# Fitting a nanobody to an acidic face of a helical bundle

The surface this nanobody covers is a short loop and the helices flanking it, where acidic side chains surround a small hydrophobic patch. It belongs to the target, a four-helix bundle copper-binding protein from Bdellovibrio.

Target sequence: MAENYSQSSLNGQHEHETSAMQQCIDNCTECSHLCLQLVPHCLDMGGEHASSEHISILQICSLICETSAKLMTLDSEFHHDLCRLCAEVCKACATDCERLAQGDEMMIDCVEVCRRCAESCERMSAH

Starting nanobody: EVQLVESGGGLVQAGGSLRLSCVASGITVDGRRLAWYRQPPGNERDWVATIGDDVILYADSVKGRFTVSRDNAKNTLYLQMNSLEPEDTATYYCWDYKSKIWGQGTLVTVSS

Co-folded model of the target and the binder:
């Protein structure tokens, strides 16, 4: 309340957090779109790629990432808890895509994007 | 103008080791997504391994036996193949995801 002495320190900390938040928003947005694009792609590939387990994790990851980006955009207090869940979901999705990639470029993209998203969500959940 | 030239193939007994090289020109291998594929006699090309900026992936059939790596100074991609089996017999190709260019291939024959 009357802590005027920390305004310049808080400003530097605020700008760092805002930049990290925007990076996380961008990562989650990219991850959400890519996981959704992978659904029809993997259904077309068939076999284990079209399994309900694989298709479900893609859809869950897309929904959680989209929601996380929106909560951060709204500067919601709830984004810390959601980003923690989002990081776990992105890690699970990346592991599943890594198992099934078999050289597929779009699935390899998904592994990389989901890992980057998980890392940024972990940072947002801890701060 | 991307060129990929594989070498290092040959005849090896089961259980043996071999290192394949893929020398690149027209691109820089550092950070680039590149792959090894193989084509067994009379069969289609199968994915073996991919190395990208943040990812290294292997086909299940080669995990723990094969290692992909690169030497940025020599602009070269490597495939170290250990514990070779007759089923590893194939022509091995390197592949650049961005340019969609294959190398000419190098033949590996694993005898029992």
């Amino acid at each position: 309340m009357a802590e005027n002495y920390s305004q310049s320190s808080l400003n530097g900390q605020h700008e760092h957090e805002t930049s990290a938040m925007q990076q996380c928003i961008d990562n989650c947005t990219e991850c959400s779109h890519l996981c959704l694009q992978l659904v029809p792609h993997c259904l077309d590939m068939g076999g284990e790629h079209a399994s309900s387990e694989h298709i479900s994790i893609l859809q869950i990851c897309s929904l959680i990432c989209e929601t996380s980006a929106k909560l951060m955009t709204l500067d919601s207090e709830f984004h810390h808890d959601l980003c923690r869940l989002c990081a776990e979901v992105c890690k699970a999705c990346a592991t599943d895509c890594e198992r099934l990639a078999q050289g597929d470029e779009m699935m390899i993209d998904c592994v990389e994007v989901c890992r980057r998203c998980a890392e940024s969500c972990e940072r947002m959940s801890a701060h | 103008e991307v060129q990929l030239v594989e070498s290092g193939g040959g005849l090896v007994q089961a259980g043996g080791s071999l290192r394949l090289s893929c020398v690149a020109s027209g691109i820089t291998v550092d950070g680039r997504r590149l792959a090894w594929y193989r084509q067994p006699p009379g069969n289609e090309r199968d994915w073996v391994a991919t190395i990208g900026d943040d990812v290294i992936l292997y086909a299940d059939s080669v995990k723990g036996r094969f290692t992909v790596s690169r030497d940025n100074a020599k602009n070269t991609l490597y495939l170290q193949m250990n514990s070779l089996e007759p089923e590893d017999t194939a022509t091995y190709y390197c592949w650049d995801y961005k340019s969609k260019i294959w190398g000419q291939g190098t033949l590996v024959t694993v005898s029992s």

Residues are numbered sequentially along each chain, without an antibody numbering scheme. Nothing here is measured: every structure and every effect on binding is a model's prediction. Each mutant is made from, and compared with, the working design, meaning the best one so far.

## 1. What does phenylalanine in place of Tyr97 do?

The binder's Tyr97, in CDR3, hydrogen-bonds to the backbone of the target's Gly103 and rests against Glu105 and Ile108. The mutation brings a large predicted loss. The mutant cannot be placed reliably on the target, perhaps because so large a ring needs its hydroxyl to anchor it here.

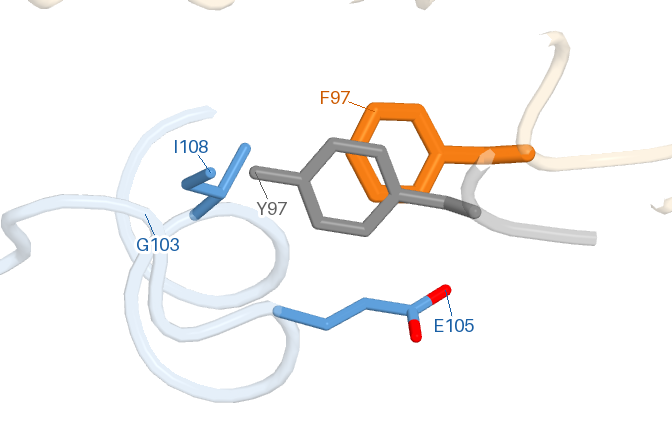
Phenylalanine (orange) replaces Tyr97 (gray) near the target's Gly103, Glu105 and Ile108 (blue). Throughout, dashed lines are the polar contacts of just the one model drawn; the text counts only contacts that most of the models share.

## 2. How does arginine in place of Lys100 fare?

Also in CDR3, Lys100 forms a salt bridge with the target's Glu105. Predicted binding is essentially unchanged, so lysine stays. Arginine makes the same bridge, suggesting that either positive group serves.

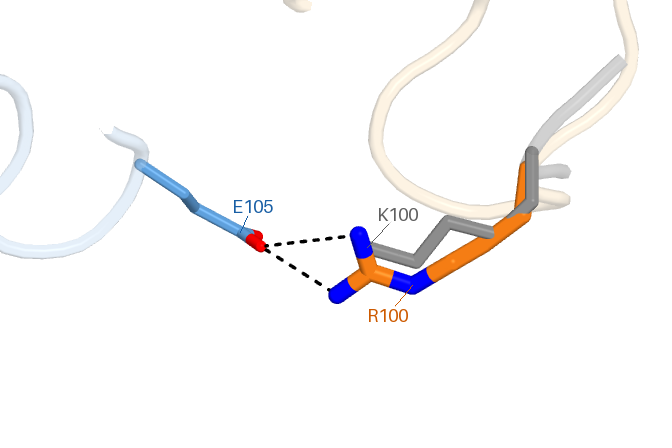
Arginine replaces Lys100 beside the target's Glu105.

## 3. What follows from phenylalanine in place of Arg33?

Arg33, in CDR1, lies against the target's Ile108 and forms salt bridges with Asp109 and Glu112. This mutation is expected to hurt badly. The binder shifts, and the ring settles against the target's Val111, Glu112 and Arg115. Losing the charge pairs probably unseats the original pose.

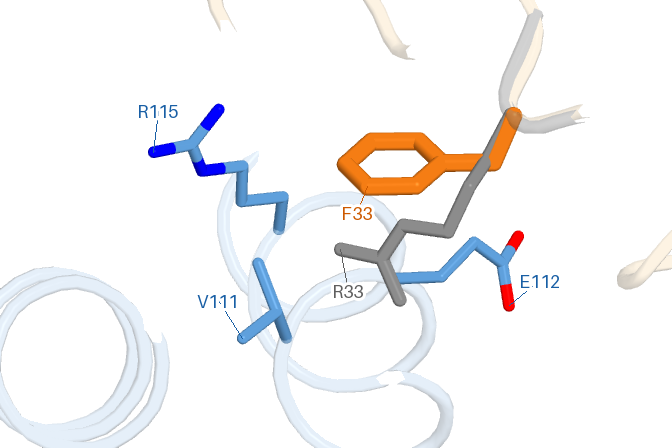
Phenylalanine replaces Arg33 near the target's Val111, Glu112 and Arg115, with the old binder laid onto the new pose.

## 4. And lysine in place of Arg33?

Here a different base faces arginine's partners, the target's Ile108, Asp109 and Glu112. The result is a predicted gain, and Lys33 enters the working design.

Lysine keeps the bridge to Asp109 and pairs with Glu105, which the binder's Lys100 releases. The binder's Asp54 gains a backbone hydrogen bond to Glu112, and its Leu57 reaches Val111. The slimmer charged tip may let neighboring residues settle closer.

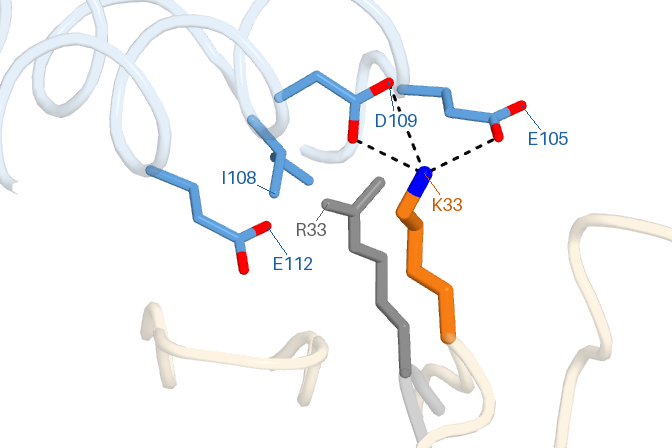
Lysine replaces Arg33 among the target's Glu105, Ile108, Asp109 and Glu112.

## 5. What comes of isoleucine in place of Thr50?

Thr50, in CDR2, sits against the target's Ile108. The model predicts a large loss and finds no dependable binding arrangement. A hydrophobic partner might seem to suit Ile108, but the extra bulk or the missing hydroxyl may outweigh that.

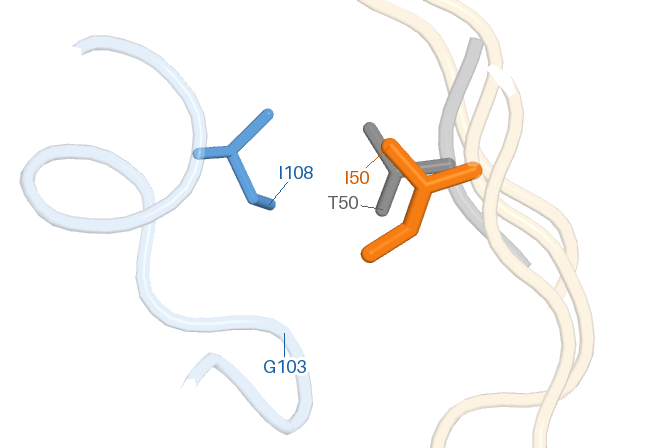
Isoleucine replaces Thr50 near the target's Gly103 and Ile108.

## 6. How about histidine in place of Asp54?

Asp54, in CDR2, makes its backbone hydrogen bond to the target's Glu112, lies close to that residue's like charge, and forms a salt bridge with Arg116. Histidine is expected to hurt.

It keeps the backbone bond, touches the target's Arg115 and Arg116, and hydrogen-bonds to Glu119. However, the Arg116 bridge disappears, and the binder's Lys33 trades Glu105 for Glu112. That bridge may be worth more than relief from the repulsion.

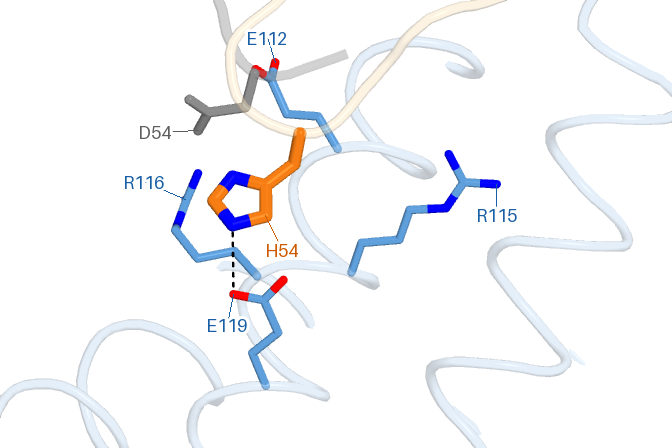
Histidine replaces Asp54 near the target's Glu112, Arg115, Arg116 and Glu119.

## 7. What happens with aspartate in place of Leu57?

Leu57, in CDR2, covers the target's Glu98, Ile108 and Val111. A large predicted loss follows, with no trustworthy placement of the binder. Aspartate probably suffers twice, pressing a charge against hydrophobic groups and repelling Glu98.

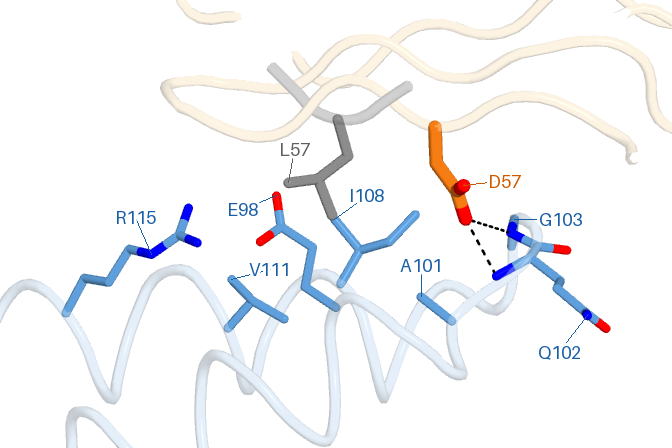
Aspartate replaces Leu57 near the target's Glu98, Ile108 and Val111.

## 8. What does isoleucine in place of Lys33 bring?

The binder's Lys33 forms salt bridges with the target's Glu105 and Asp109. Isoleucine is expected to hurt severely. The modelled complex becomes uncertain, plausibly because a hydrocarbon offers these acids no partner.

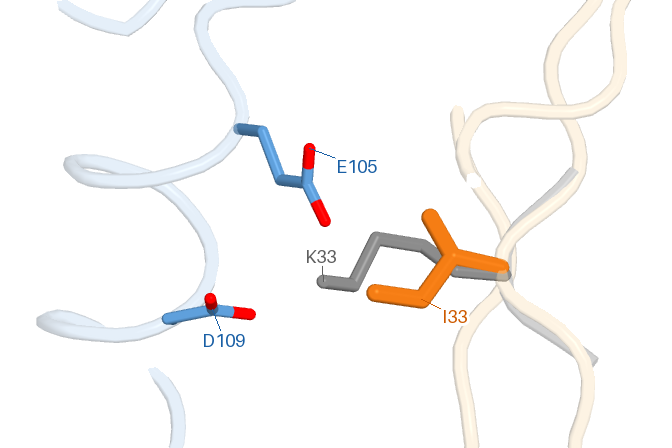
Isoleucine replaces Lys33 near the target's Glu105 and Asp109, with the mutant laid onto the earlier pose.

## 9. How does tryptophan in place of Thr50 turn out?

The largest side chain now takes threonine's spot against the target's Ile108. The predicted loss is large, and again no reliable pose emerges. Both replacements here are bigger and lack the hydroxyl, so crowding and lost polarity remain possible causes.

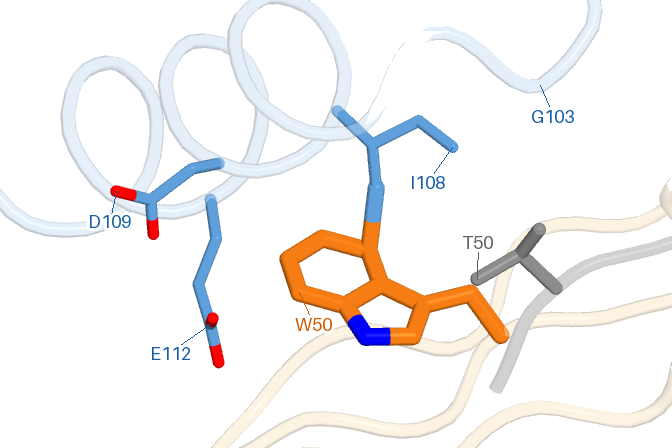
Tryptophan replaces Thr50 near the target's Gly103, Ile108, Asp109 and Glu112.

## 10. What about aspartate in place of Tyr97?

In the working design, Tyr97 bonds to the backbone of the target's Gly103 and leans on Glu105. Aspartate gives a large predicted loss. The binder finds no convincing position, probably because the short acid gives up packing and faces the like charge of Glu105.

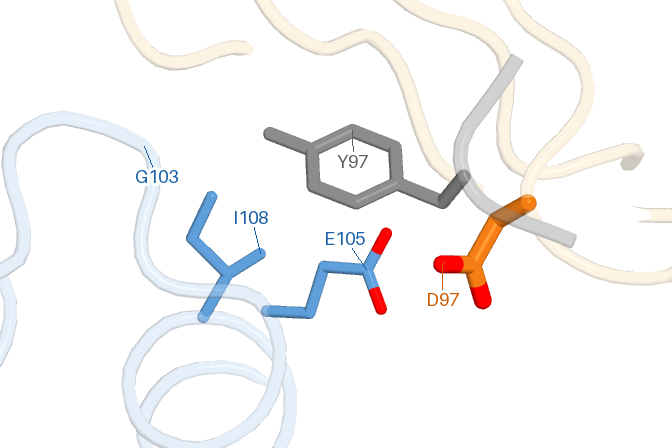
Aspartate replaces Tyr97 near the target's Gly103, Glu105 and Ile108.

## 11. Where does tyrosine in place of Leu57 lead?

The binder's leucine touches the target's Glu98, Ile108 and Val111. The mutation is expected to hurt greatly. Tyrosine meets the same residues, but the binder's Lys33 loses Glu105 and its Asp54 loses the backbone bond to Glu112. The larger ring may prop the surfaces apart.

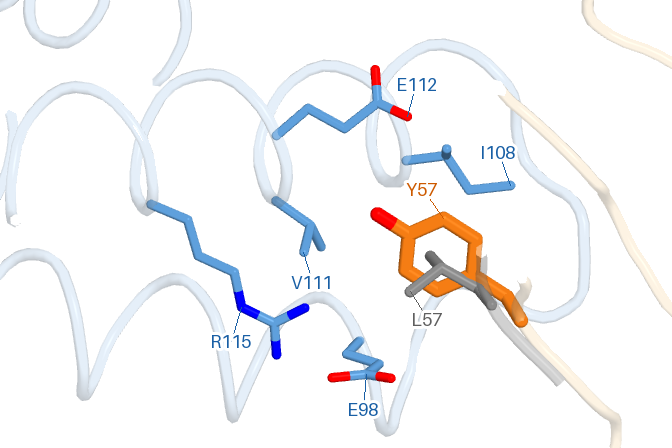
Tyrosine replaces Leu57 near the target's Glu98, Ile108 and Val111.

## 12. What results from threonine in place of Lys33?

A small polar residue replaces the lysine that pairs with the target's Glu105 and Asp109. This is a large predicted loss. Threonine makes no lasting contact, and although the binder's Lys100 regains Glu105, that seems too little to replace a long, charged side chain here.

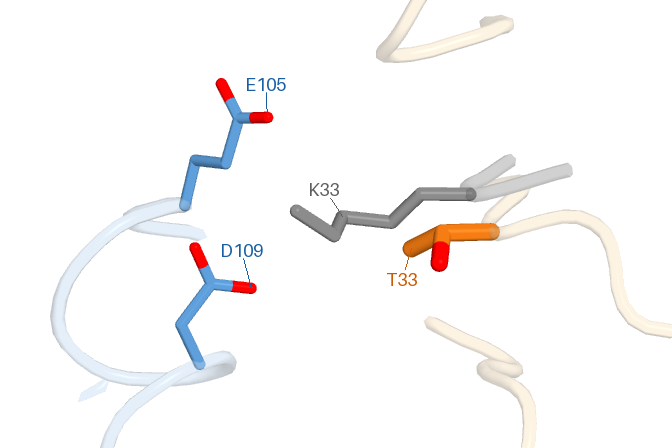
Threonine replaces Lys33 near the target's Glu105 and Asp109.

## 13. What does isoleucine in place of Leu57 change?

Leucine, lying over the target's Glu98, Ile108 and Val111, gives way to its isomer. The prediction hardly moves, and Leu57 is kept. Isoleucine makes the same contacts, suggesting that either branched shape fits.

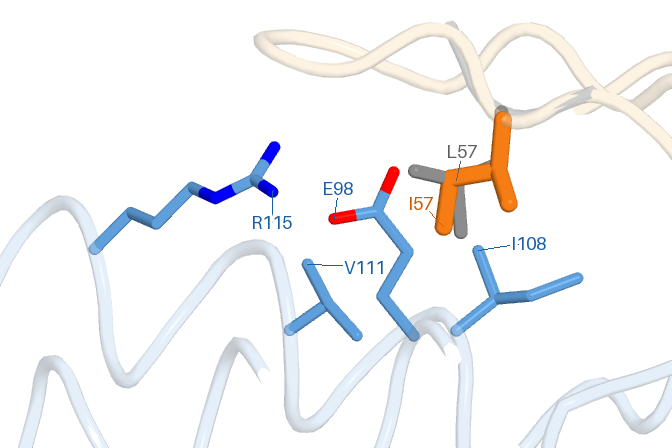
Isoleucine replaces Leu57 near the target's Glu98, Ile108 and Val111.

## 14. How does leucine in place of Lys33 perform?

Besides its salt bridges to the target's Glu105 and Asp109, the binder's lysine packs against Glu105. Leucine is expected to hurt considerably. It preserves that packing but neither bridge, which points to charge as the important feature.

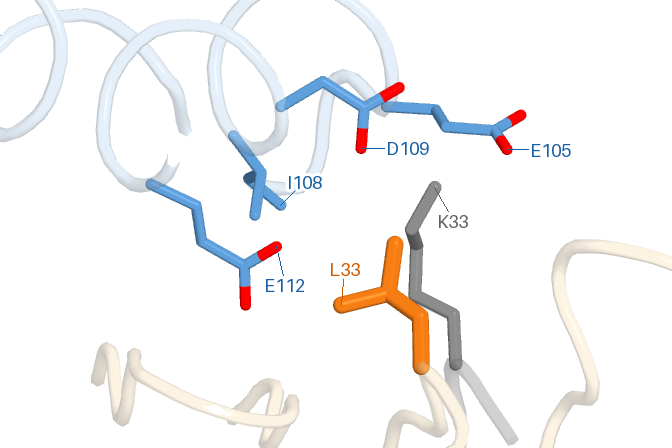
Leucine replaces Lys33 near the target's Glu105, Ile108, Asp109 and Glu112.

## 15. And tyrosine in place of Lys33?

A ring bearing a hydroxyl now faces lysine's partners, the target's Glu105 and Asp109. Another large predicted loss results, with the binder's position left unresolved. A neutral hydrogen-bond donor apparently cannot stand in for the positive charge.

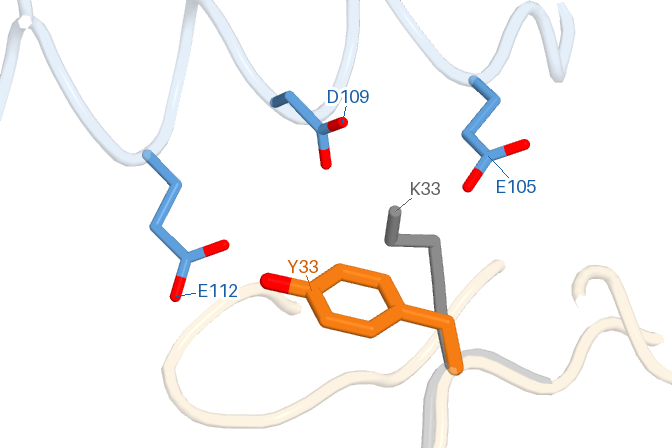
Tyrosine replaces Lys33 near the target's Glu105, Asp109 and Glu112, with the mutant laid onto the earlier pose.

## 16. What happens with leucine in place of Tyr97?

The binder's tyrosine still hydrogen-bonds to the target's Gly103 backbone and touches Glu105. This mutation is expected to help, and Leu97 joins Lys33 in the working design.

Leucine nestles against the target's Gly103, Asp104, Glu105 and Ile108. Meanwhile, the binder's Lys33 leaves Glu105 to pair with Glu112 and touch Ile108. Tyrosine's hydrogen bond is therefore dispensable: a compact hydrophobic group probably fits the loop more closely than phenylalanine's flat ring, without aspartate's repulsion.

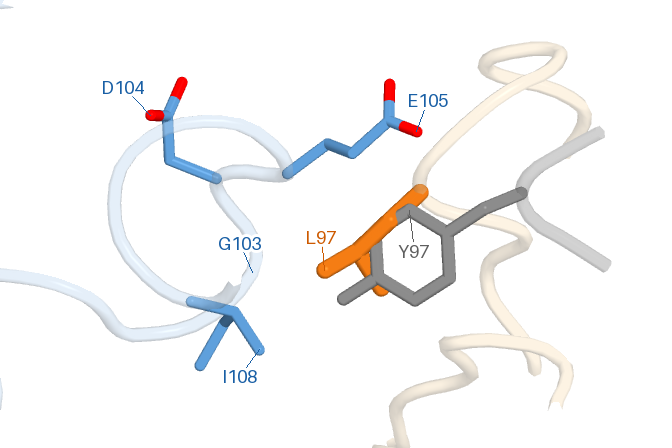
Leucine replaces Tyr97 against the target's Gly103, Asp104, Glu105 and Ile108.

## 17. What comes of methionine in place of Leu57?

In the updated working design, Leu57 touches only the target's Glu98. Methionine brings a predicted loss, so leucine stays. It keeps Glu98 and also reaches Ala101 and Ile108, so the contacts do not explain the outcome. Ordering its more flexible chain may carry a cost.

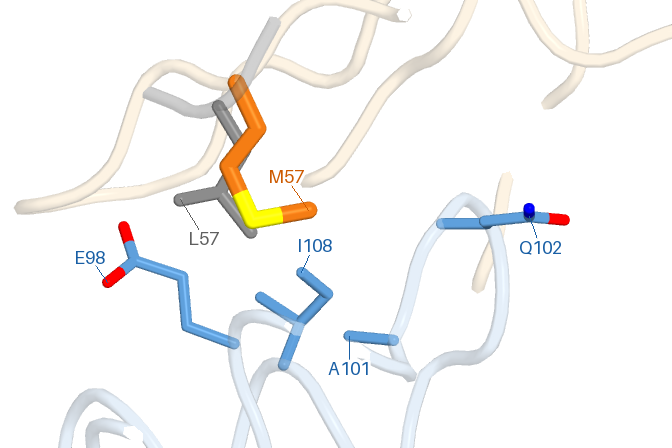
Methionine replaces Leu57 near the target's Glu98, Ala101, Gln102 and Ile108.

## What this target wants from a binder

The best design carries lysine in place of Arg33 and leucine in place of Tyr97. Its interface is modelled with confidence, and it represents a large predicted gain over the start.

Final nanobody: EVQLVESGGGLVQAGGSLRLSCVASGITVDGRKLAWYRQPPGNERDWVATIGDDVILYADSVKGRFTVSRDNAKNTLYLQMNSLEPEDTATYYCWDLKSKIWGQGTLVTVSS

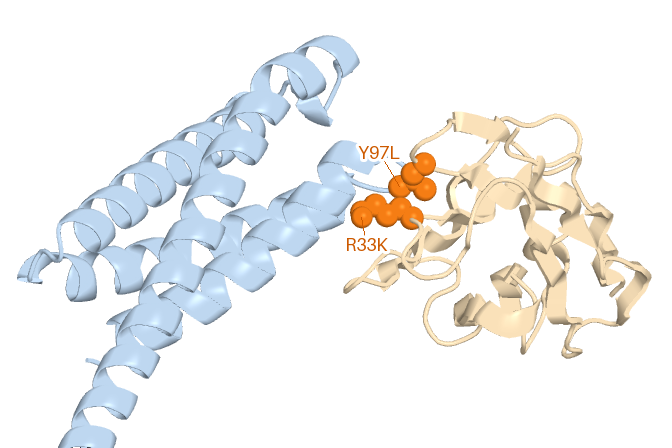
The final complex shows the target in pale blue, the binder in pale orange and the mutated side chains as orange spheres.

The predictions favor a positive charge at binder position 33, preferably lysine, which ends up bridging the target's Asp109 and Glu112. At 97 they favor leucine, fitted between the target's loop and Ile108, and at 57 a branched hydrophobic residue, leucine or isoleucine.

They also favor keeping Asp54, whose backbone bonds to the target's Glu112, and the small, polar Thr50. In the final model, Thr50 touches Ile108 and hydrogen-bonds to the Gln102 backbone. The binder's Tyr37 and Trp95 bond to the Gly103 backbone, though neither was varied.

The models argue against uncharged residues at 33, larger hydrophobic ones at 50, aspartate at 57 or 97, tyrosine or methionine at 57, and phenylalanine at 97. On this acidic face, well-placed charge and a close fit appear to matter more than reaching additional residues.